# Side-chain substitutions in a nanobody designed against a Pantoea antitoxin

The nanobody covered a largely polar, mostly helical surface of an antitoxin from Pantoea, together with adjoining loops. All structures and binding outcomes described here were computed rather than measured.

Target sequence (possibly one domain of the protein): MRYPVDVIPSSCGFIIFCRDIPEAQGHGETSECALQNCRETLIAVLDDRFTAREAIPLPGEVDGHFIDVPLSIAAKVLLLNEVVEQGVSNSELAKRIGLPRQEITRILNLNHTTKIDTIQKAMSALGKTLMLRVC

Starting nanobody: QVQLVESGGGLVQSGDSLRLSCTASGRSFIINEMGWYRQAPGKRRELVADIIRRGSANYADSVKGRFTISRDNTKDTVYLQMNSLKPEDTAVYYCNAYVVSVNEDYWGKGTQVTVSS

The covered surface comprised target Thr51 and Arg53, a stretch from Gly87 to Lys95, and a helix bearing Arg101, Gln102 and Thr105. Residues were numbered sequentially along each chain, without an antibody numbering scheme. Each variant was built on the best design so far, called the working design, and compared with it. All substitutions were in the binder.

## 1. Ile52Val/Arg54Val

In CDR2, Ile52 lay against target Gly87 and Ser89, while Arg54 only grazed target Val84. The pair was predicted to diminish binding and was dropped. Val52 kept the same partners, Val54 made no lasting contact, and binder Asn58 gained a hydrogen bond to target Ser89. Binder Asn103 lost its bond to the target Gln102 backbone, so the shorter side chains may have shifted the fit.

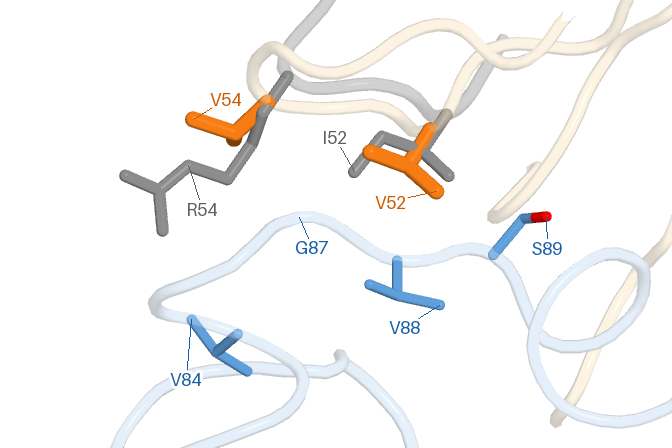
Ile52Val/Arg54Val near target Val84, Gly87 and Ser89, with old side chains gray, new ones orange and target residues blue. Only one of the repeated predictions is pictured each time, with dashes for its possible hydrogen bonds; some don't hold up in repeat predictions, and the text doesn't count them.

## 2. Ser28Thr/Tyr98Phe

Ser28 in CDR1 had no steady partner; Tyr98 in CDR3 rested on target Arg101 and hydrogen-bonded to target Thr105. This variant was expected to be a stronger binder and became the working design. Thr28 remained uninvolved, while Phe98 contacted target Asn90, Arg101 and Gln102. Binder Asn103 now bonded to Thr105, suggesting that removing the hydroxyl freed that partner and let the ring settle differently.

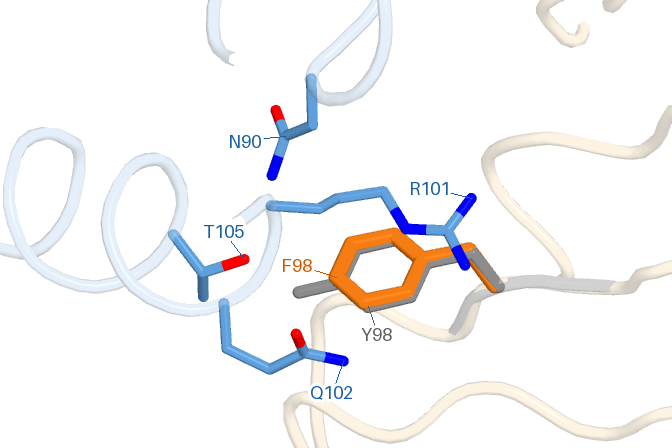
Tyr98Phe with target Asn90, Arg101, Gln102 and Thr105.

## 3. Ser56Gly/Asn58Phe

In CDR2, Ser56 hydrogen-bonded to the backbone of target Gly87, and Asn58 to target Glu92. Together the substitutions were predicted to boost binding, and both were kept. Gly56 only brushed Gly87, whereas Phe58 lay across target Glu92 and Lys95. Covering the carbon stems of these charged residues may have outweighed the lost hydrogen bonds.

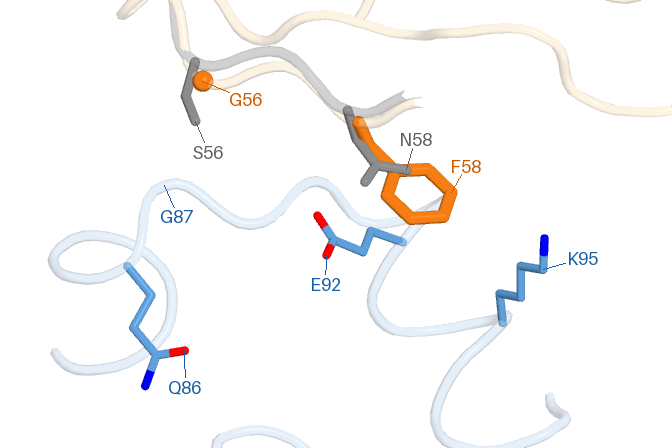
Ser56Gly/Asn58Phe beside target Gly87, Glu92 and Lys95.

## 4. Ser101Ala/Val102Thr

In CDR3, Ser101 made marginal contact with target Thr51, and Val102 had no consistent partner. A stronger binder was expected, and the pair entered the working design. Ala101 and Thr102 were just as peripheral as their predecessors, so the contacts did not explain the gain.

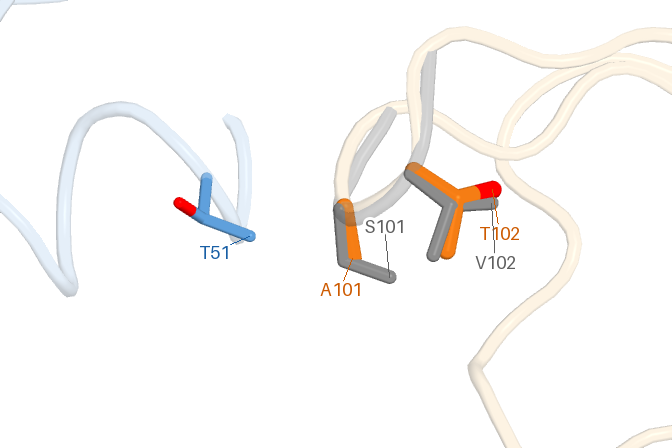
Ser101Ala/Val102Thr near target Thr51.

## 5. Asp50Ser/Phe98Val

Asp50 in CDR2 hydrogen-bonded to target Ser89 and Ser91, and Phe98 sat against target Asn90 and Arg101. These changes were predicted to diminish binding sharply and were discarded. The complex could not be modelled reliably. Both replacements were smaller and may have fallen short of their partners.

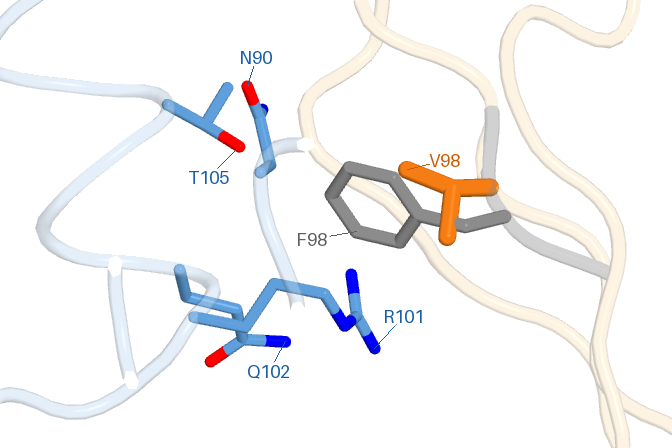
Phe98Val with target Asn90, Arg101, Gln102 and Thr105.

## 6. Asn96Lys/Phe98Tyr

Asn96 in CDR3 hydrogen-bonded to target Arg101, which Phe98 also touched. The variant was expected to be a much weaker binder and was set aside. No dependable binding orientation emerged. Lysine would bring a long, positive side chain toward the arginine, plausibly causing repulsion or crowding.

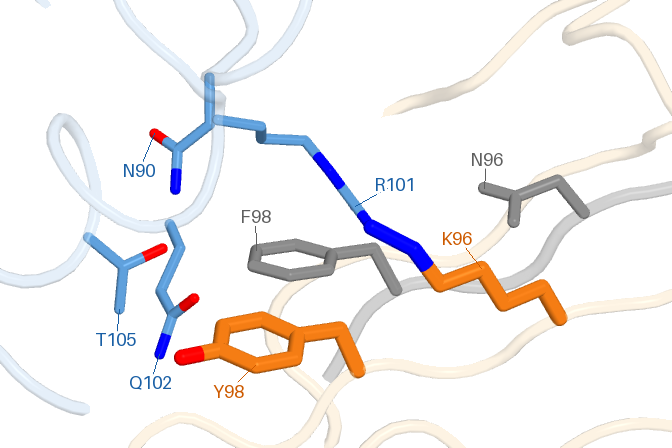
Asn96Lys/Phe98Tyr around target Asn90, Arg101 and Thr105.

## 7. Thr28Ser/Phe98Tyr

Thr28 had no steady contact, while Phe98 leaned on target Asn90 and Arg101. Restoring both starting residues was predicted to diminish binding, so the working design stood. Tyr98 bonded to target Thr105 again, and binder Asn103 lost that bond. With Ser28 also out of contact, this mirror of variant 2 suggested that the hydroxyl competed with Asn103.

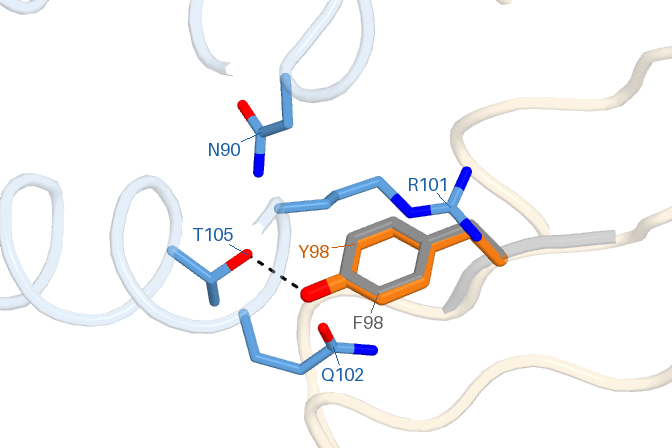
Phe98Tyr beside target Asn90, Arg101, Gln102 and Thr105.

## 8. Phe58Tyr/Asp105Ser

Phe58 covered target Glu92 and Lys95, and Asp105 in CDR3 formed a salt bridge with target Arg101. The result was expected to be a far weaker binder and was not retained. Tyr58 preserved the ring's contacts, but Ser105 scarcely reached Arg101. Loss of the charge pair was the likelier cause, although it was not tested alone.

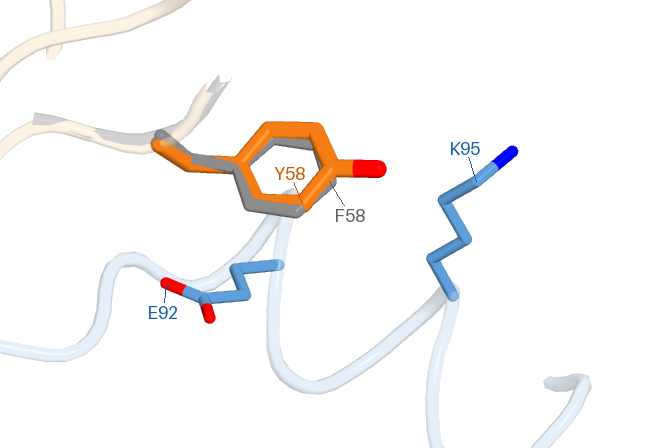
Phe58Tyr against target Glu92 and Lys95.

## 9. Asp50Gln/Val100His

Asp50 bonded to target Ser89 and Ser91, while Val100 in CDR3 nestled against target Thr51 and Arg53. The combination was predicted to diminish binding greatly and was rejected. Its placement on the target was uncertain. Glutamine, like serine earlier, lacked the carboxylate that probably suited the two target hydroxyls; histidine may also have been too bulky.

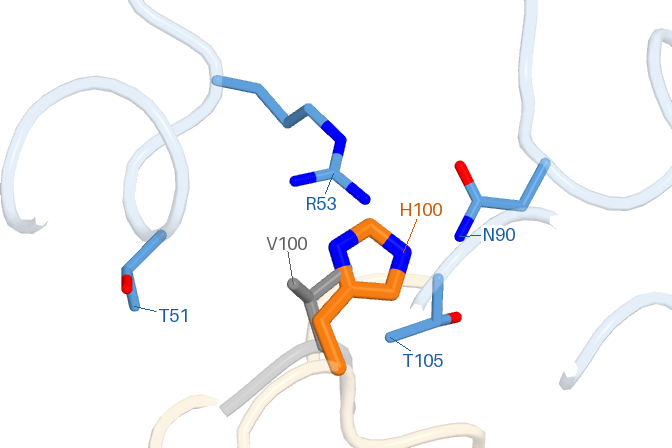
Val100His near target Thr51 and Arg53.

## 10. Asn96Arg/Ala101Pro

Asn96 supplied a hydrogen bond to target Arg101, and Ala101 skimmed target Thr51. A much weaker binder was expected, and neither change was kept. No reliable complex was obtained. As with lysine, a long cation may have been unwelcome beside the target arginine, though proline could also have distorted CDR3.

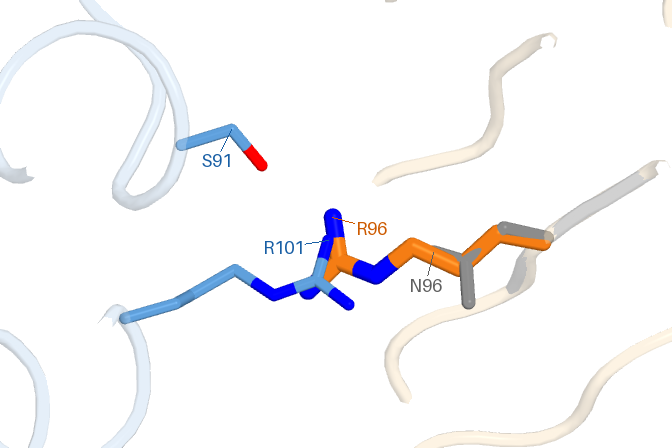
Asn96Arg near target Ser91 and Arg101, with the variant laid onto the earlier design's pose.

## 11. Ile52Leu/Asp105Leu

Ile52 contacted target Gly87 and Ser89, and Asp105 paired with target Arg101. The two leucines were predicted to diminish binding markedly and were abandoned. The binding geometry was too uncertain to assign contacts. Leu105, like Ser105, could not form a salt bridge, while the different branching of Leu52 may have added to the loss.

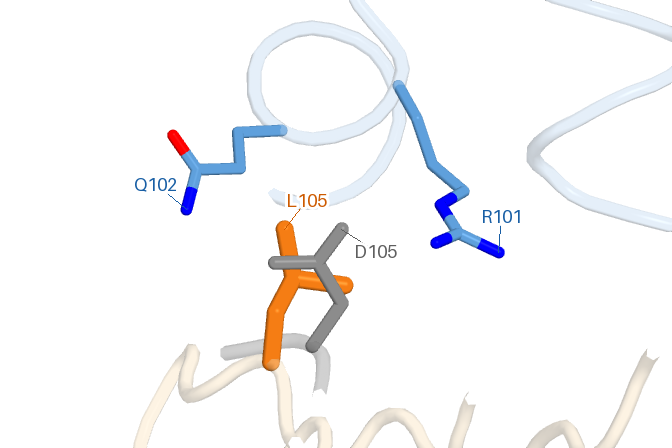
Asp105Leu beside target Arg101 and Gln102.

## 12. Phe58Asn/Phe98Tyr

Phe58 rested on target Glu92 and Lys95, and Phe98 on target Asn90 and Arg101. This double reversion was expected to be a far weaker binder and went no further. Asn58 bonded to target Ser89 and touched Glu92, but no longer Lys95. Tyr98 reclaimed target Thr105, and binder Asn103 lost its bonds to both Thr105 and the target Gln102 backbone. The steeper predicted fall than in variant 7 suggested that Phe58 made its own contribution.

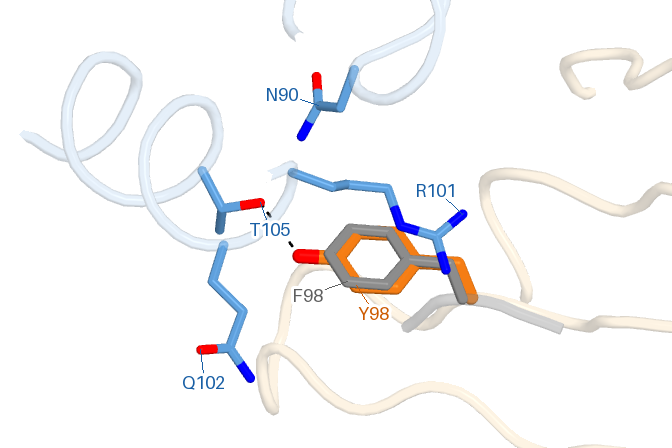
Phe98Tyr among target Asn90, Arg101, Gln102 and Thr105.

## 13. Phe98Tyr/Asn103Asp

Phe98 met target Asn90 and Arg101, while Asn103 hydrogen-bonded to target Thr105 and the Gln102 backbone. The substitutions were predicted to diminish binding severely, leaving the working design unchanged. Tyr98 again bonded to Thr105, which Asp103 merely touched. Aspartate lacks asparagine's amide hydrogen-bond donor, which may explain the lost bond to Gln102.

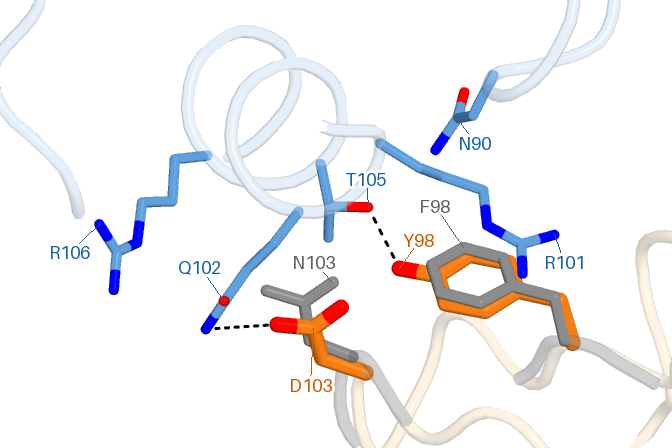
Phe98Tyr/Asn103Asp with target Arg101, Gln102, Thr105 and Arg106.

## 14. Glu33Thr/Ala101Leu

Glu33 in CDR1 touched target Ser89, hydrogen-bonded to the Asn90 and Ser91 backbones and the Ser91 side chain, and formed a salt bridge with Arg101. Binder Ala101 only grazed target Thr51. The variant was expected to be a much weaker binder and was discarded. It could not be placed with confidence. Short, neutral threonine probably could not sustain the glutamate's network, although an effect of Leu101 was not excluded.

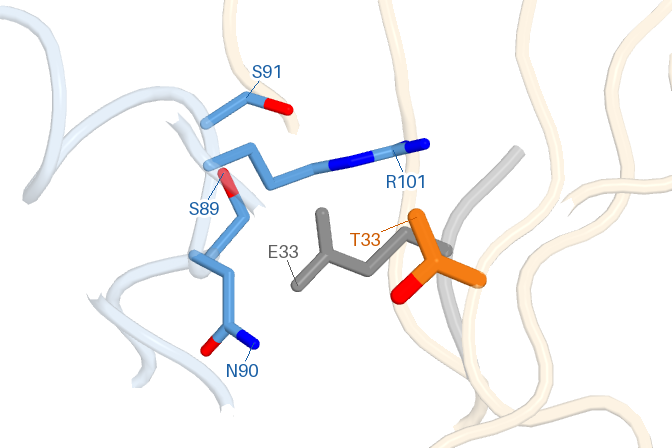
Glu33Thr near target Ser89, Asn90, Ser91 and Arg101.

## 15. Phe58Asn/Phe98Gln

Phe58 spanned target Glu92 and Lys95, and Phe98 adjoined target Asn90 and Arg101. Replacing both rings with amides was predicted to diminish binding greatly, and the changes were not adopted. Asn58 bonded to target Ser89 but left Lys95; Gln98 touched Arg101 and bonded to target Asn90 and Thr105. Binder Glu33 lost its bonds to target Ser91 and its salt bridge, suggesting that the new polar contacts came at the expense of a more valuable network.

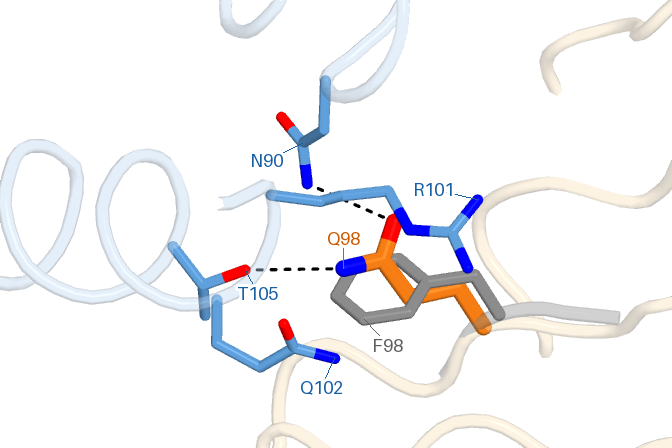
Phe98Gln with target Asn90, Arg101, Gln102 and Thr105.

## Final design and target preferences

Variant 4 was the best overall, carrying Ser28Thr/Ser56Gly/Asn58Phe/Tyr98Phe/Ser101Ala/Val102Thr. Its interface was modelled confidently, and it was expected to be a far stronger binder than the starting nanobody.

Final sequence: QVQLVESGGGLVQSGDSLRLSCTASGRTFIINEMGWYRQAPGKRRELVADIIRRGGAFYADSVKGRFTISRDNTKDTVYLQMNSLKPEDTAVYYCNAFVVATNEDYWGKGTQVTVSS

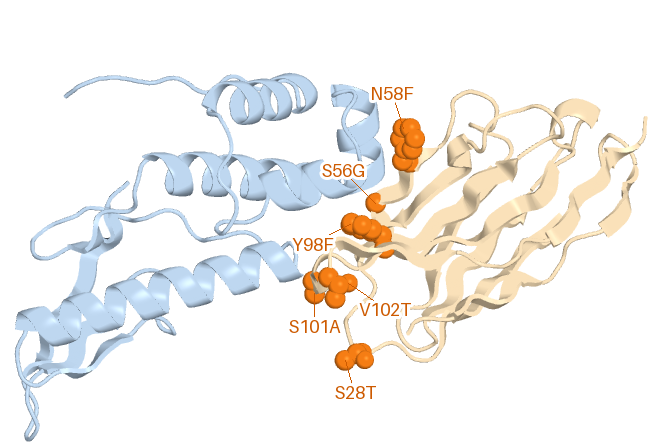
The whole final complex, with the target pale blue, the binder pale orange and side chains differing from the start as orange spheres.

Because substitutions were tested in pairs, preferences at single positions remained inferences. The predictions favored surrounding target Arg101 with acidic binder Glu33 and Asp105, neutral Asn96 and the ring of Phe98. Glu33 and Asp50 also supplied carboxylates to the target's Ser89–Ser91 stretch, and Asn103 offered an amide to target Gln102 and Thr105. Around this polar core, they favored an aromatic ring at binder position 58 over target Glu92 and Lys95, with branched Ile52 and Val100 retained against target Gly87/Ser89 and Thr51/Arg53, respectively.

Changes to avoid, on these predictions, were removing any of the three carboxylates, placing a positive charge at binder position 96, making position 103 acidic, and replacing Phe98 with a smaller or more polar residue.